How can a small protein grip a surface that mixes oily leucines with charged and polar groups, some on helices and others on loops? Nonpolar side chains favor burial, while polar groups need new partners to replace the water they lose. That is the problem posed by this site on the Coenzyme Q-binding protein COQ10 START domain-containing protein from unclassified Elusimicrobiota.

Target sequence: MLTVTRRILVSAPRDSVQLYLSDLQEIAKYEPKVDAIEVSGAEQGSSASVTGRFLGLPWRGTFRFEMTKDGGYRGVMVSGPLRRMECRMILRPVIGGTLVEHEEAYELPLLMRPLKSLMRRWLDATLDNELGFIKEGAEALNRRLHLQGLEA

Starting design, a helical minibinder of 67 residues: MRTLLEEIIDEYVKDVRVTFDGREISIREAYREARRRGRSNAAFLREANRSNPSAVRRILRQLEAAA

Predicted complex (target, then binder):
Amino acid sequence: MLTVTRRILVSAPRDSVQLYLSDLQEIAKYEPKVDAIEVSGAEQGSSASVTGRFLGLPWRGTFRFEMTKDGGYRGVMVSGPLRRMECRMILRPVIGGTLVEHEEAYELPLLMRPLKSLMRRWLDATLDNELGFIKEGAEALNRRLHLQGLEA
Amino acid sequence: MRTLLEEIIDEYVKDVRVTFDGREISIREAYREARRRGRSNAAFLREANRSNPSAVRRILRQLEAAA
Repeated sequence: MLTVTRRILVSAPRDSVQLYLSDLQEIAKYEPKVDAIEVSGAEQGSSASVTGRFLGLPWRGTFRFEMTKDGGYRGVMVSGPLRRMECRMILRPVIGGTLVEHEEAYELPLLMRPLKSLMRRWLDATLDNELGFIKEGAEALNRRLHLQGLEA
Repeated sequence: MRTLLEEIIDEYVKDVRVTFDGREISIREAYREARRRGRSNAAFLREANRSNPSAVRRILRQLEAAA
């Protein structure tokens, strides 16, 4: 099991960060591994068909997503190229904003084990990039929520 | 002073319904009540997103376009 966890401080209240993350159909805005997503399902849980690239290689899978009480989410791969893959987005309010923690866990088949160190280094960088996009997007959304109208 | 969010609600989603305090009311009415109660715009939209996510998606797209 390969588990990678990265964190970033977002200078926005948790409600703004949660709002930015709440529309899973827009996940490609900040998730570099995802090229396209099709979301269906009820408010208690969502099913998603996802296509994307991992280390430059195309992949496809289906996931079940659940919004969590902290305003983040949990995702589990239901069908795809790996026996097991899970992800979490965790939001913690802190002084100065919201601490956003993103975790991805991969069950690697035997043939991929020699690549584990390469995958970890790539995932560390990729998750940092993802969190950077989330920081920029959520902070921009937060500023827009406070704009005055143009016609007084 | 009207907020940009209020202008977007009035212009693009004025007839849309959301659940507020267990009642189905217009999103315009819900926003006015949330403002009266001192609720932040983010908290309001987070709650509206639970009952009408497509409306909130439209609002967020308009907010982004206006910037």

All structures and effects on binding here are computed estimates, not measurements. Each trial makes one or more swaps in the best design so far and is compared with it. Residues belong to the binder unless marked as the target's.

Problem 1. Report the expected effect on binding of Leu45Ala/Arg50Leu/Leu60Ala/Leu63Lys.

Solution. Binding is expected to be greatly impaired, and no reliable bound arrangement emerges. Originally, Leu45 in helix 3 and Leu60 in helix 4 cover target Leu19, Leu63 rests against target Arg144, and Arg50 only grazes the target. Uncovering the target leucine is a plausible cause, but the swaps cannot be judged separately.

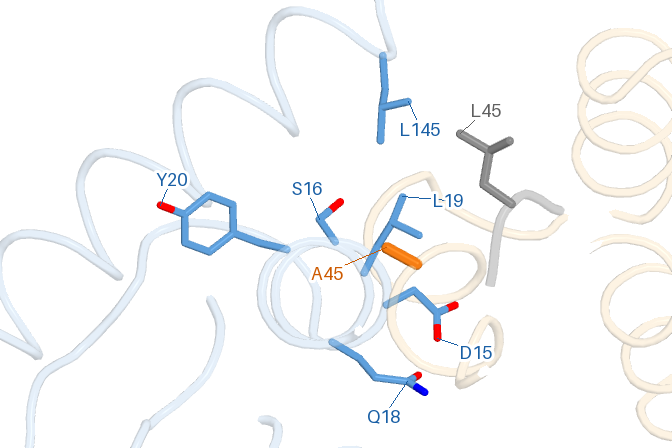
Leu45Ala overlaid on the earlier pose near target Leu19 and Leu145, with the old side chain gray, the new one orange and target residues blue. Throughout, dashed lines are the polar contacts of just the one model drawn; the text counts only contacts that most of the models share.

Problem 2. How does Arg46Leu compare with the best design so far in affinity?

Solution. It is predicted to fall far short. Arg46, in helix 3, forms a salt bridge with target Asp15 and both hydrogen-bonds to and lies against target Gln18. Leucine can supply neither polar interaction, which may explain why this variant has no dependable placement on the target.

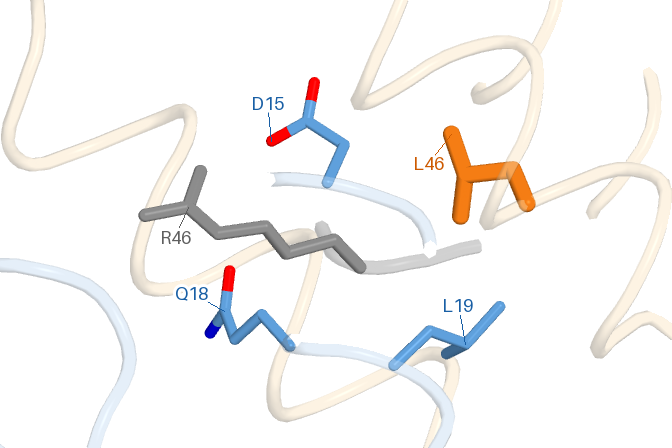
Arg46Leu overlaid on the earlier pose, with target Asp15, Gln18 and Leu19.

Problem 3. Is the Ala42Ile variant predicted to be the better binder?

Solution. No, it is predicted to be far worse. Ala42, in helix 3, fits its methyl group against target Asp15 and Ser16. With isoleucine the docking becomes uncertain, suggesting too little room for a bulky, branched side chain.

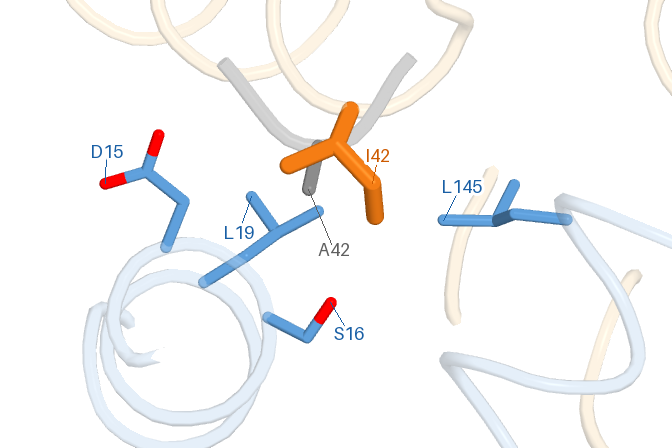
Ala42Ile beside target Asp15, Ser16, Leu19 and Leu145.

Problem 4. Describe how Glu7Ile binds compared with the best design so far.

Solution. It is modelled to bind about as well. Glu7, in helix 1, touches target Gly149 and hydrogen-bonds to the backbone of target Leu150 and Glu151. Isoleucine keeps only the glycine contact, so those bonds seem to add little, perhaps because water serves equally well.

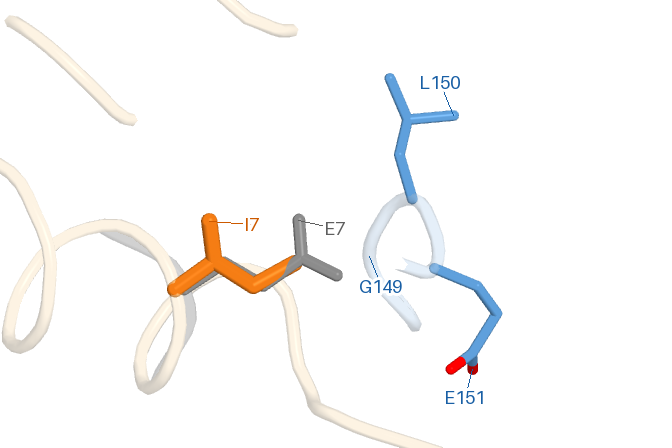
Glu7Ile with target Gly149, Leu150 and Glu151.

Problem 5. Rate Leu4Val for its effect on binding.

Solution. Neutral, the prediction suggests. Either helix 1 residue touches target Leu147 and makes a backbone hydrogen bond with it. Elsewhere, Glu7 loses its contacts with target Gly149 and Leu150, and Glu64 its salt bridge with target Lys29, at no evident cost.

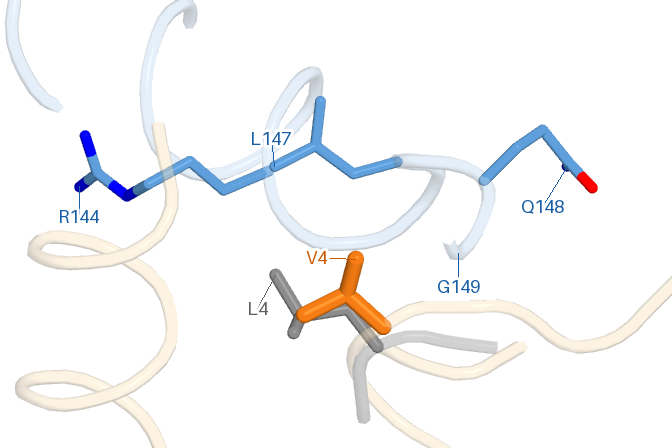
Leu4Val near target Arg144, Leu147, Gln148 and Gly149.

Problem 6. Report the expected effect on binding of Glu7Thr/Asn49Lys/Glu64Trp/Ala67Trp.

Solution. Binding is expected to be severely impaired, with no trustworthy pose. Besides the Glu7 contacts, the swaps put at risk Asn49's hydrogen bond to target Ser22, Glu64's salt bridge with target Lys29, and the packing of Glu64 and Ala67 against target Arg144. The tryptophans may crowd that arginine, but no single swap can be blamed.

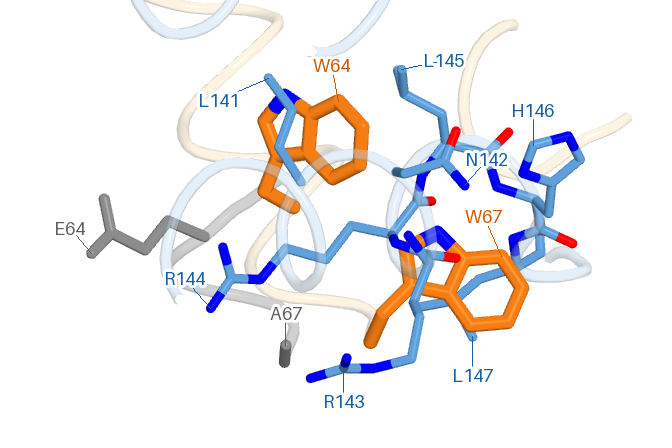
Glu64Trp/Ala67Trp overlaid on the earlier pose, along target Leu141 to Leu147.

Problem 7. How does Ala67Asp compare with the best design so far in affinity?

Solution. The predicted affinities match closely. At the binder's C-terminus, aspartate keeps alanine's contact with target Arg144 and adds a salt bridge to it. An ion pair at a chain end may barely repay the cost of shedding water and losing mobility. The starting design stays.

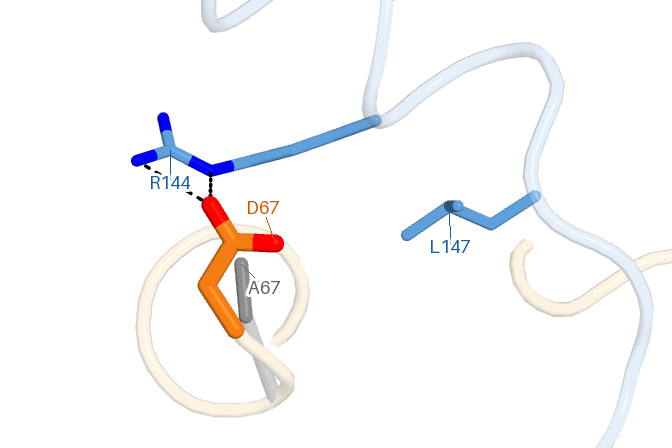
Ala67Asp beside target Arg144 and Leu147.

Problem 8. Is the Asn49Gln variant predicted to be the better binder?

Solution. Yes, it is predicted to be better, and Gln49 is carried forward. Both amides hydrogen-bond from helix 3 to target Ser22, but glutamine is a methylene longer. The extra reach may let the helix settle more comfortably, and Arg46 now also lies against target Leu19.

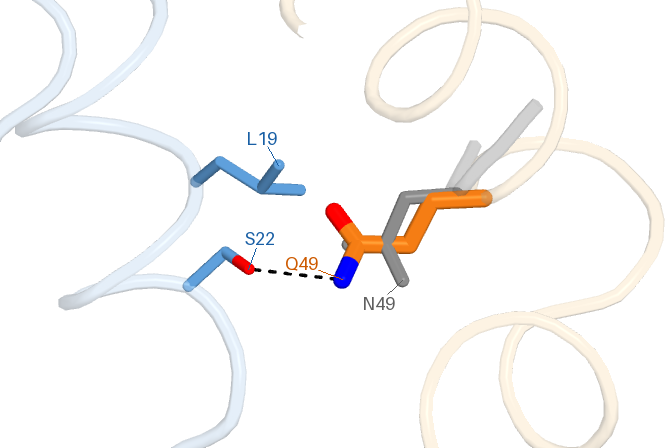
Asn49Gln with target Leu19 and Ser22.

Problem 9. Describe how Met1Val binds compared with the best design so far.

Solution. Its computed binding is much the same. Met1, in the N-terminal loop, touches target Gln148 and Ala152, while the shorter valine reaches only the glutamine. The lost contact appears dispensable.

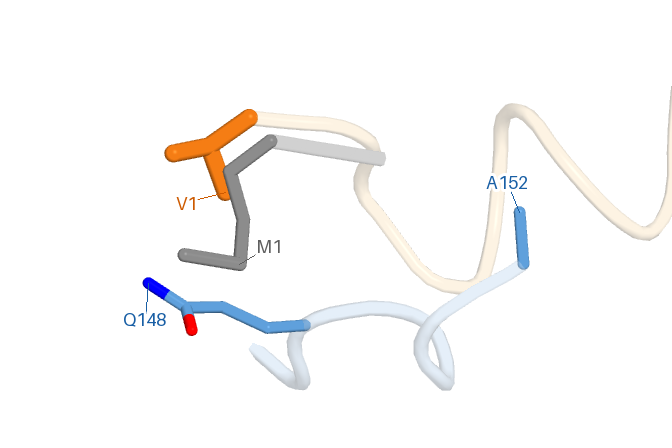
Met1Val near target Gln148 and Ala152.

Problem 10. Rate Leu63Tyr for its effect on binding.

Solution. Very harmful, according to the prediction. Tyrosine keeps leucine's contact with target Arg144 and also reaches target Leu145, but Glu64 and Ala67 both come away from the arginine. The larger ring may lever the end of helix 4 out of place.

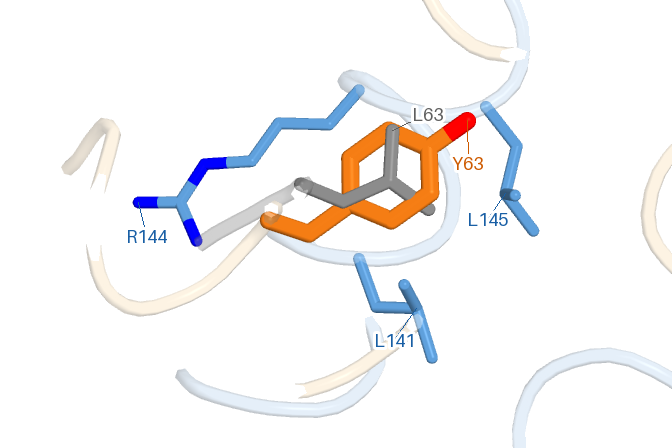
Leu63Tyr beside target Leu141, Arg144 and Leu145.

Problem 11. Report the expected effect on binding of Glu7Gln.

Solution. Binding is expected to be comparable. Glutamine retains the hydrogen bond to the backbone of target Leu150 but gives up the contacts with target Gly149 and Glu151. As isoleucine suggested, a negative charge seems unnecessary here.

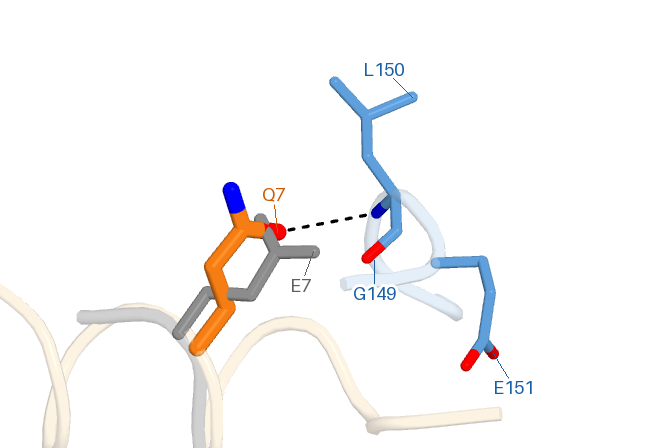
Glu7Gln with target Gly149, Leu150 and Glu151.

Problem 12. How does Arg46Leu, made in the Gln49 design, compare with the best design so far in affinity?

Solution. It is predicted to outperform it, and Leu46 is carried forward. In this background, Arg46 rests against target Gln18 and Leu19 without its original salt bridge or hydrogen bond. Leucine covers the same residues plus target Asp15. The swap that fared so badly in trial 2 probably helps now because it displaces no polar bonds and suits a packing role. The parent designs differ only at position 49, so one neighbor can reverse a swap's effect.

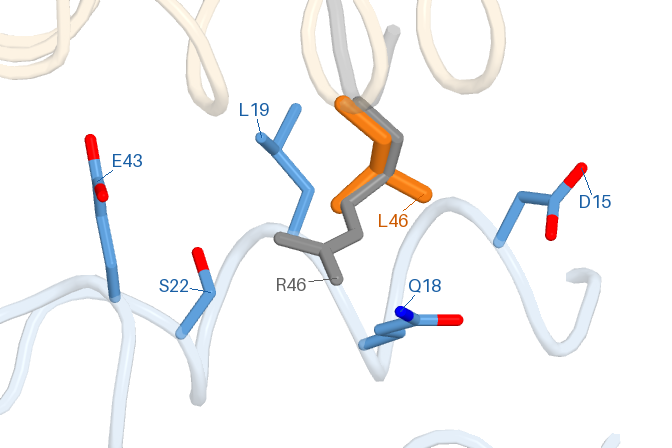
Arg46Leu among target Asp15, Gln18, Leu19 and Ser22.

Problem 13. Is the Ala42Tyr variant predicted to be the better binder?

Solution. No, it is predicted to be much worse. Tyrosine still touches target Asp15 and Ser16, adds packing with target Asn142 and Leu145, and hydrogen-bonds to that asparagine. Thr3 and Leu45 gain contacts too. However, Met1 leaves target Gln148, and Arg2 and Leu4 lose their backbone hydrogen bonds to target Gly149 and Leu147. Making room for the ring apparently disrupts this backbone pairing, outweighing the gains.

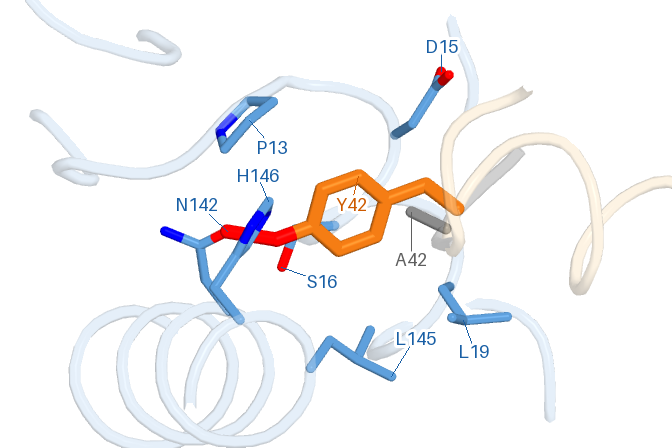
Ala42Tyr with target Asp15, Ser16, Asn142 and Leu145.

Problem 14. Describe how Ser54Glu binds compared with the best design so far.

Solution. It is modelled to bind about equally well. Neither residue makes lasting contact with the target from this spot in helix 4, so the added charge presumably has little to act on.

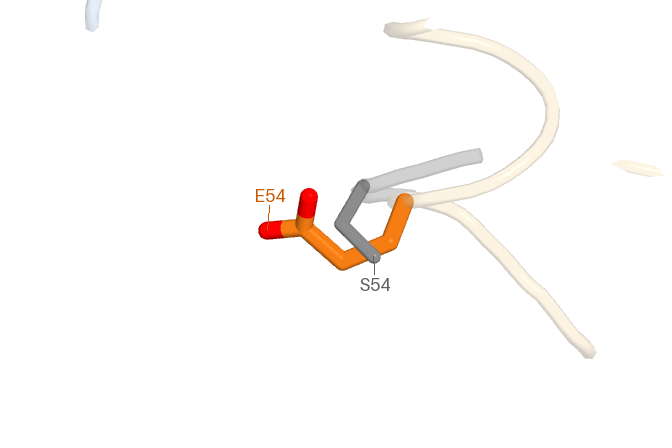
Ser54Glu, with no target residue near enough to draw.

Problem 15. Rate Met1Gly/Arg2Lys/Thr3Ser/Ile59Val for its effect on binding.

Solution. Beneficial, by prediction, and all four swaps are carried forward. Gly1 only brushes target Gln148, where methionine packed. Lys2 keeps the backbone bond to target Gly149, Ser3 skims the same loop as threonine did, and position 59 in helix 4 still has no lasting target contact. Elsewhere, Leu63 gains packing with target Leu145, while Glu7 comes near the like charge of target Glu151. The new packing may help, but the contacts do not clearly explain the gain, and no one swap can take credit.

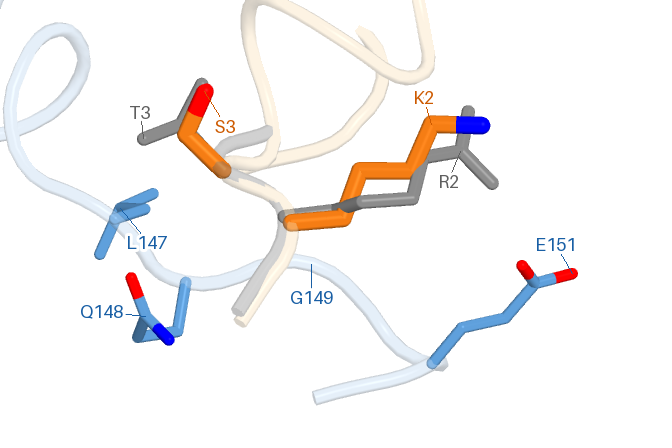
Arg2Lys/Thr3Ser alongside target Leu147, Gln148, Gly149 and Glu151.

Problem 16. Report the expected effect on binding of Lys2Arg.

Solution. Binding is expected to be comparable, and Lys2 stays. Either residue bonds to target Gly149 through its backbone. This reversal suggests that Arg2Lys is not needed for the previous gain.

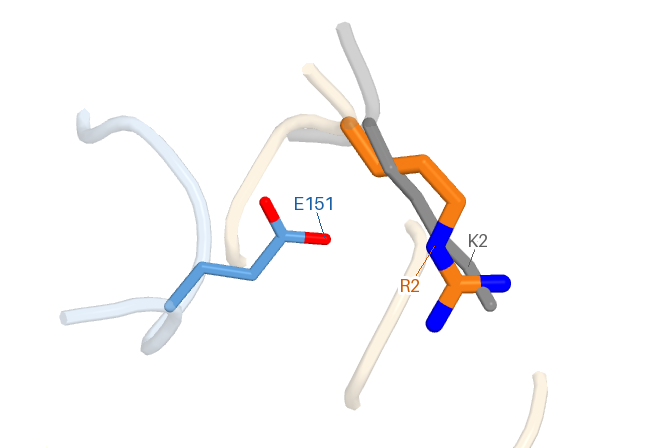
Lys2Arg near target Glu151.

Problem 17. How does Glu7Gln/Asp15Glu/Ser54Glu/Gln62Leu compare with the best design so far in affinity?

Solution. It is predicted to be a close match, and is not kept. Gln7 preserves the contacts with target Gly149 and Leu150, while shedding both the hydrogen bond to target Glu151 and the possible repulsion from it. These changes may offset each other. Binder positions 15, in a loop, and 54 and 62, in helix 4, have no persistent target contact before or after.

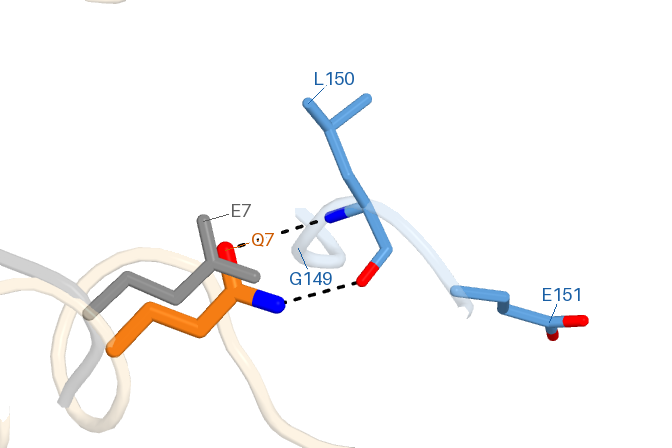
Glu7Gln beside target Gly149, Leu150 and Glu151.

Problem 18. Is the Leu46Ala variant predicted to be the better binder?

Solution. No, it is predicted to be far worse. Alanine scarcely reaches target Asp15, Gln18 and Leu19, which leucine covers, and the binder shifts. Leu4, Gln49 and Arg57 find new contacts, but Lys2 and Leu4 lose their backbone bonds to the target loop, and Leu4 slips off target Leu147. The benefit in trial 12 therefore seems to require leucine's bulk, beyond the mere removal of arginine.

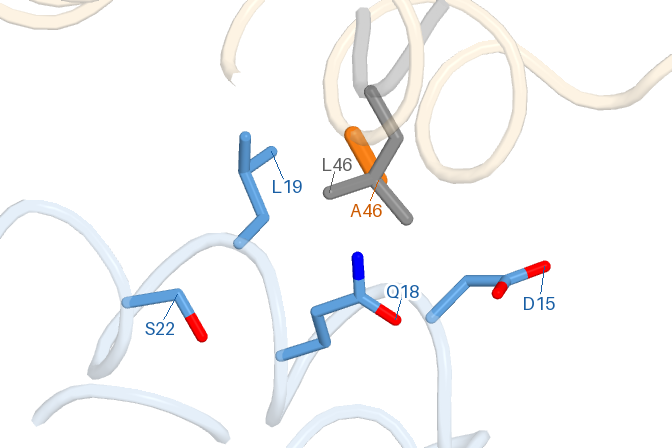
Leu46Ala with target Asp15, Gln18, Leu19 and Ser22.

Problem 19. Describe how Leu60Phe binds compared with the best design so far.

Solution. It is modelled to bind more weakly. Phenylalanine keeps leucine's contact with target Leu19 and adds target Leu141. However, Arg61 loses a salt bridge with target Glu26, and Leu63 parts from target Leu145. As at position 63, a ring may disturb how helix 4 sits.

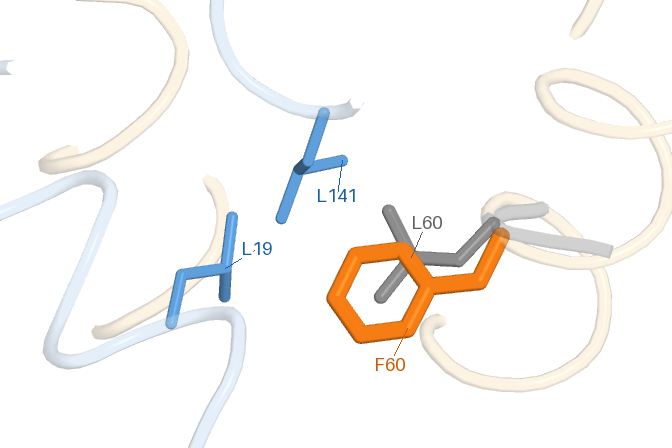
Leu60Phe near target Leu19 and Leu141.

The best design overall comes from trial 15. It carries Met1Gly/Arg2Lys/Thr3Ser/Arg46Leu/Asn49Gln/Ile59Val and is predicted to bind far better than the start, with a confidently modelled interface.

Final sequence: GKSLLEEIIDEYVKDVRVTFDGREISIREAYREARRRGRSNAAFLLEAQRSNPSAVRRVLRQLEAAA

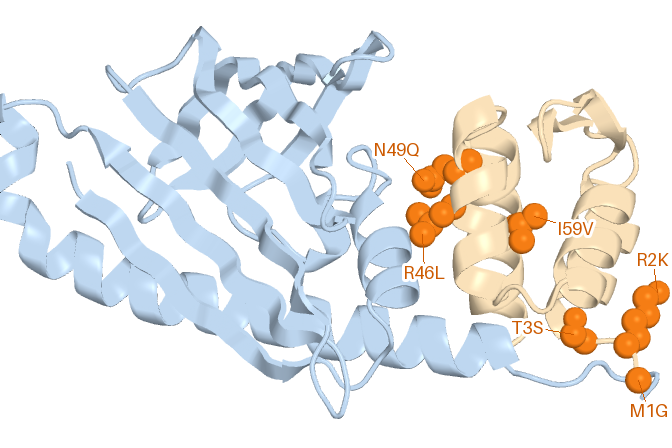
The whole final complex, with the target pale blue, the binder pale orange and side chains that differ from the start as orange spheres.

Against this target, the predictions favor leucines at binder positions 45, 46 and 60 around target Leu19, although Leu45 is never tested alone. They prefer glutamine at 49 for the hydrogen bond to target Ser22, and favor Leu46 with Gln49 but not with Asn49. Position 42 does best as a small alanine against target Asp15 and Ser16, and position 63 as leucine against target Arg144 and Leu145.

The favored pose also pairs the backbone of positions 2 and 4 with target Gly149 and Leu147, and tolerates conservative swaps there. Asn41 bonds to the backbone of target Leu145, and Arg57 and Arg61 pair with target Asp23 and Glu26, though no trial swaps these residues. Positions 1, 7, 54 and 67 appear more forgiving. What the predictions discourage is bulk at 42, aromatic rings at 60 or 63, trimming 46 to alanine, and new contacts gained at the expense of the backbone pairing or the seating of helix 4.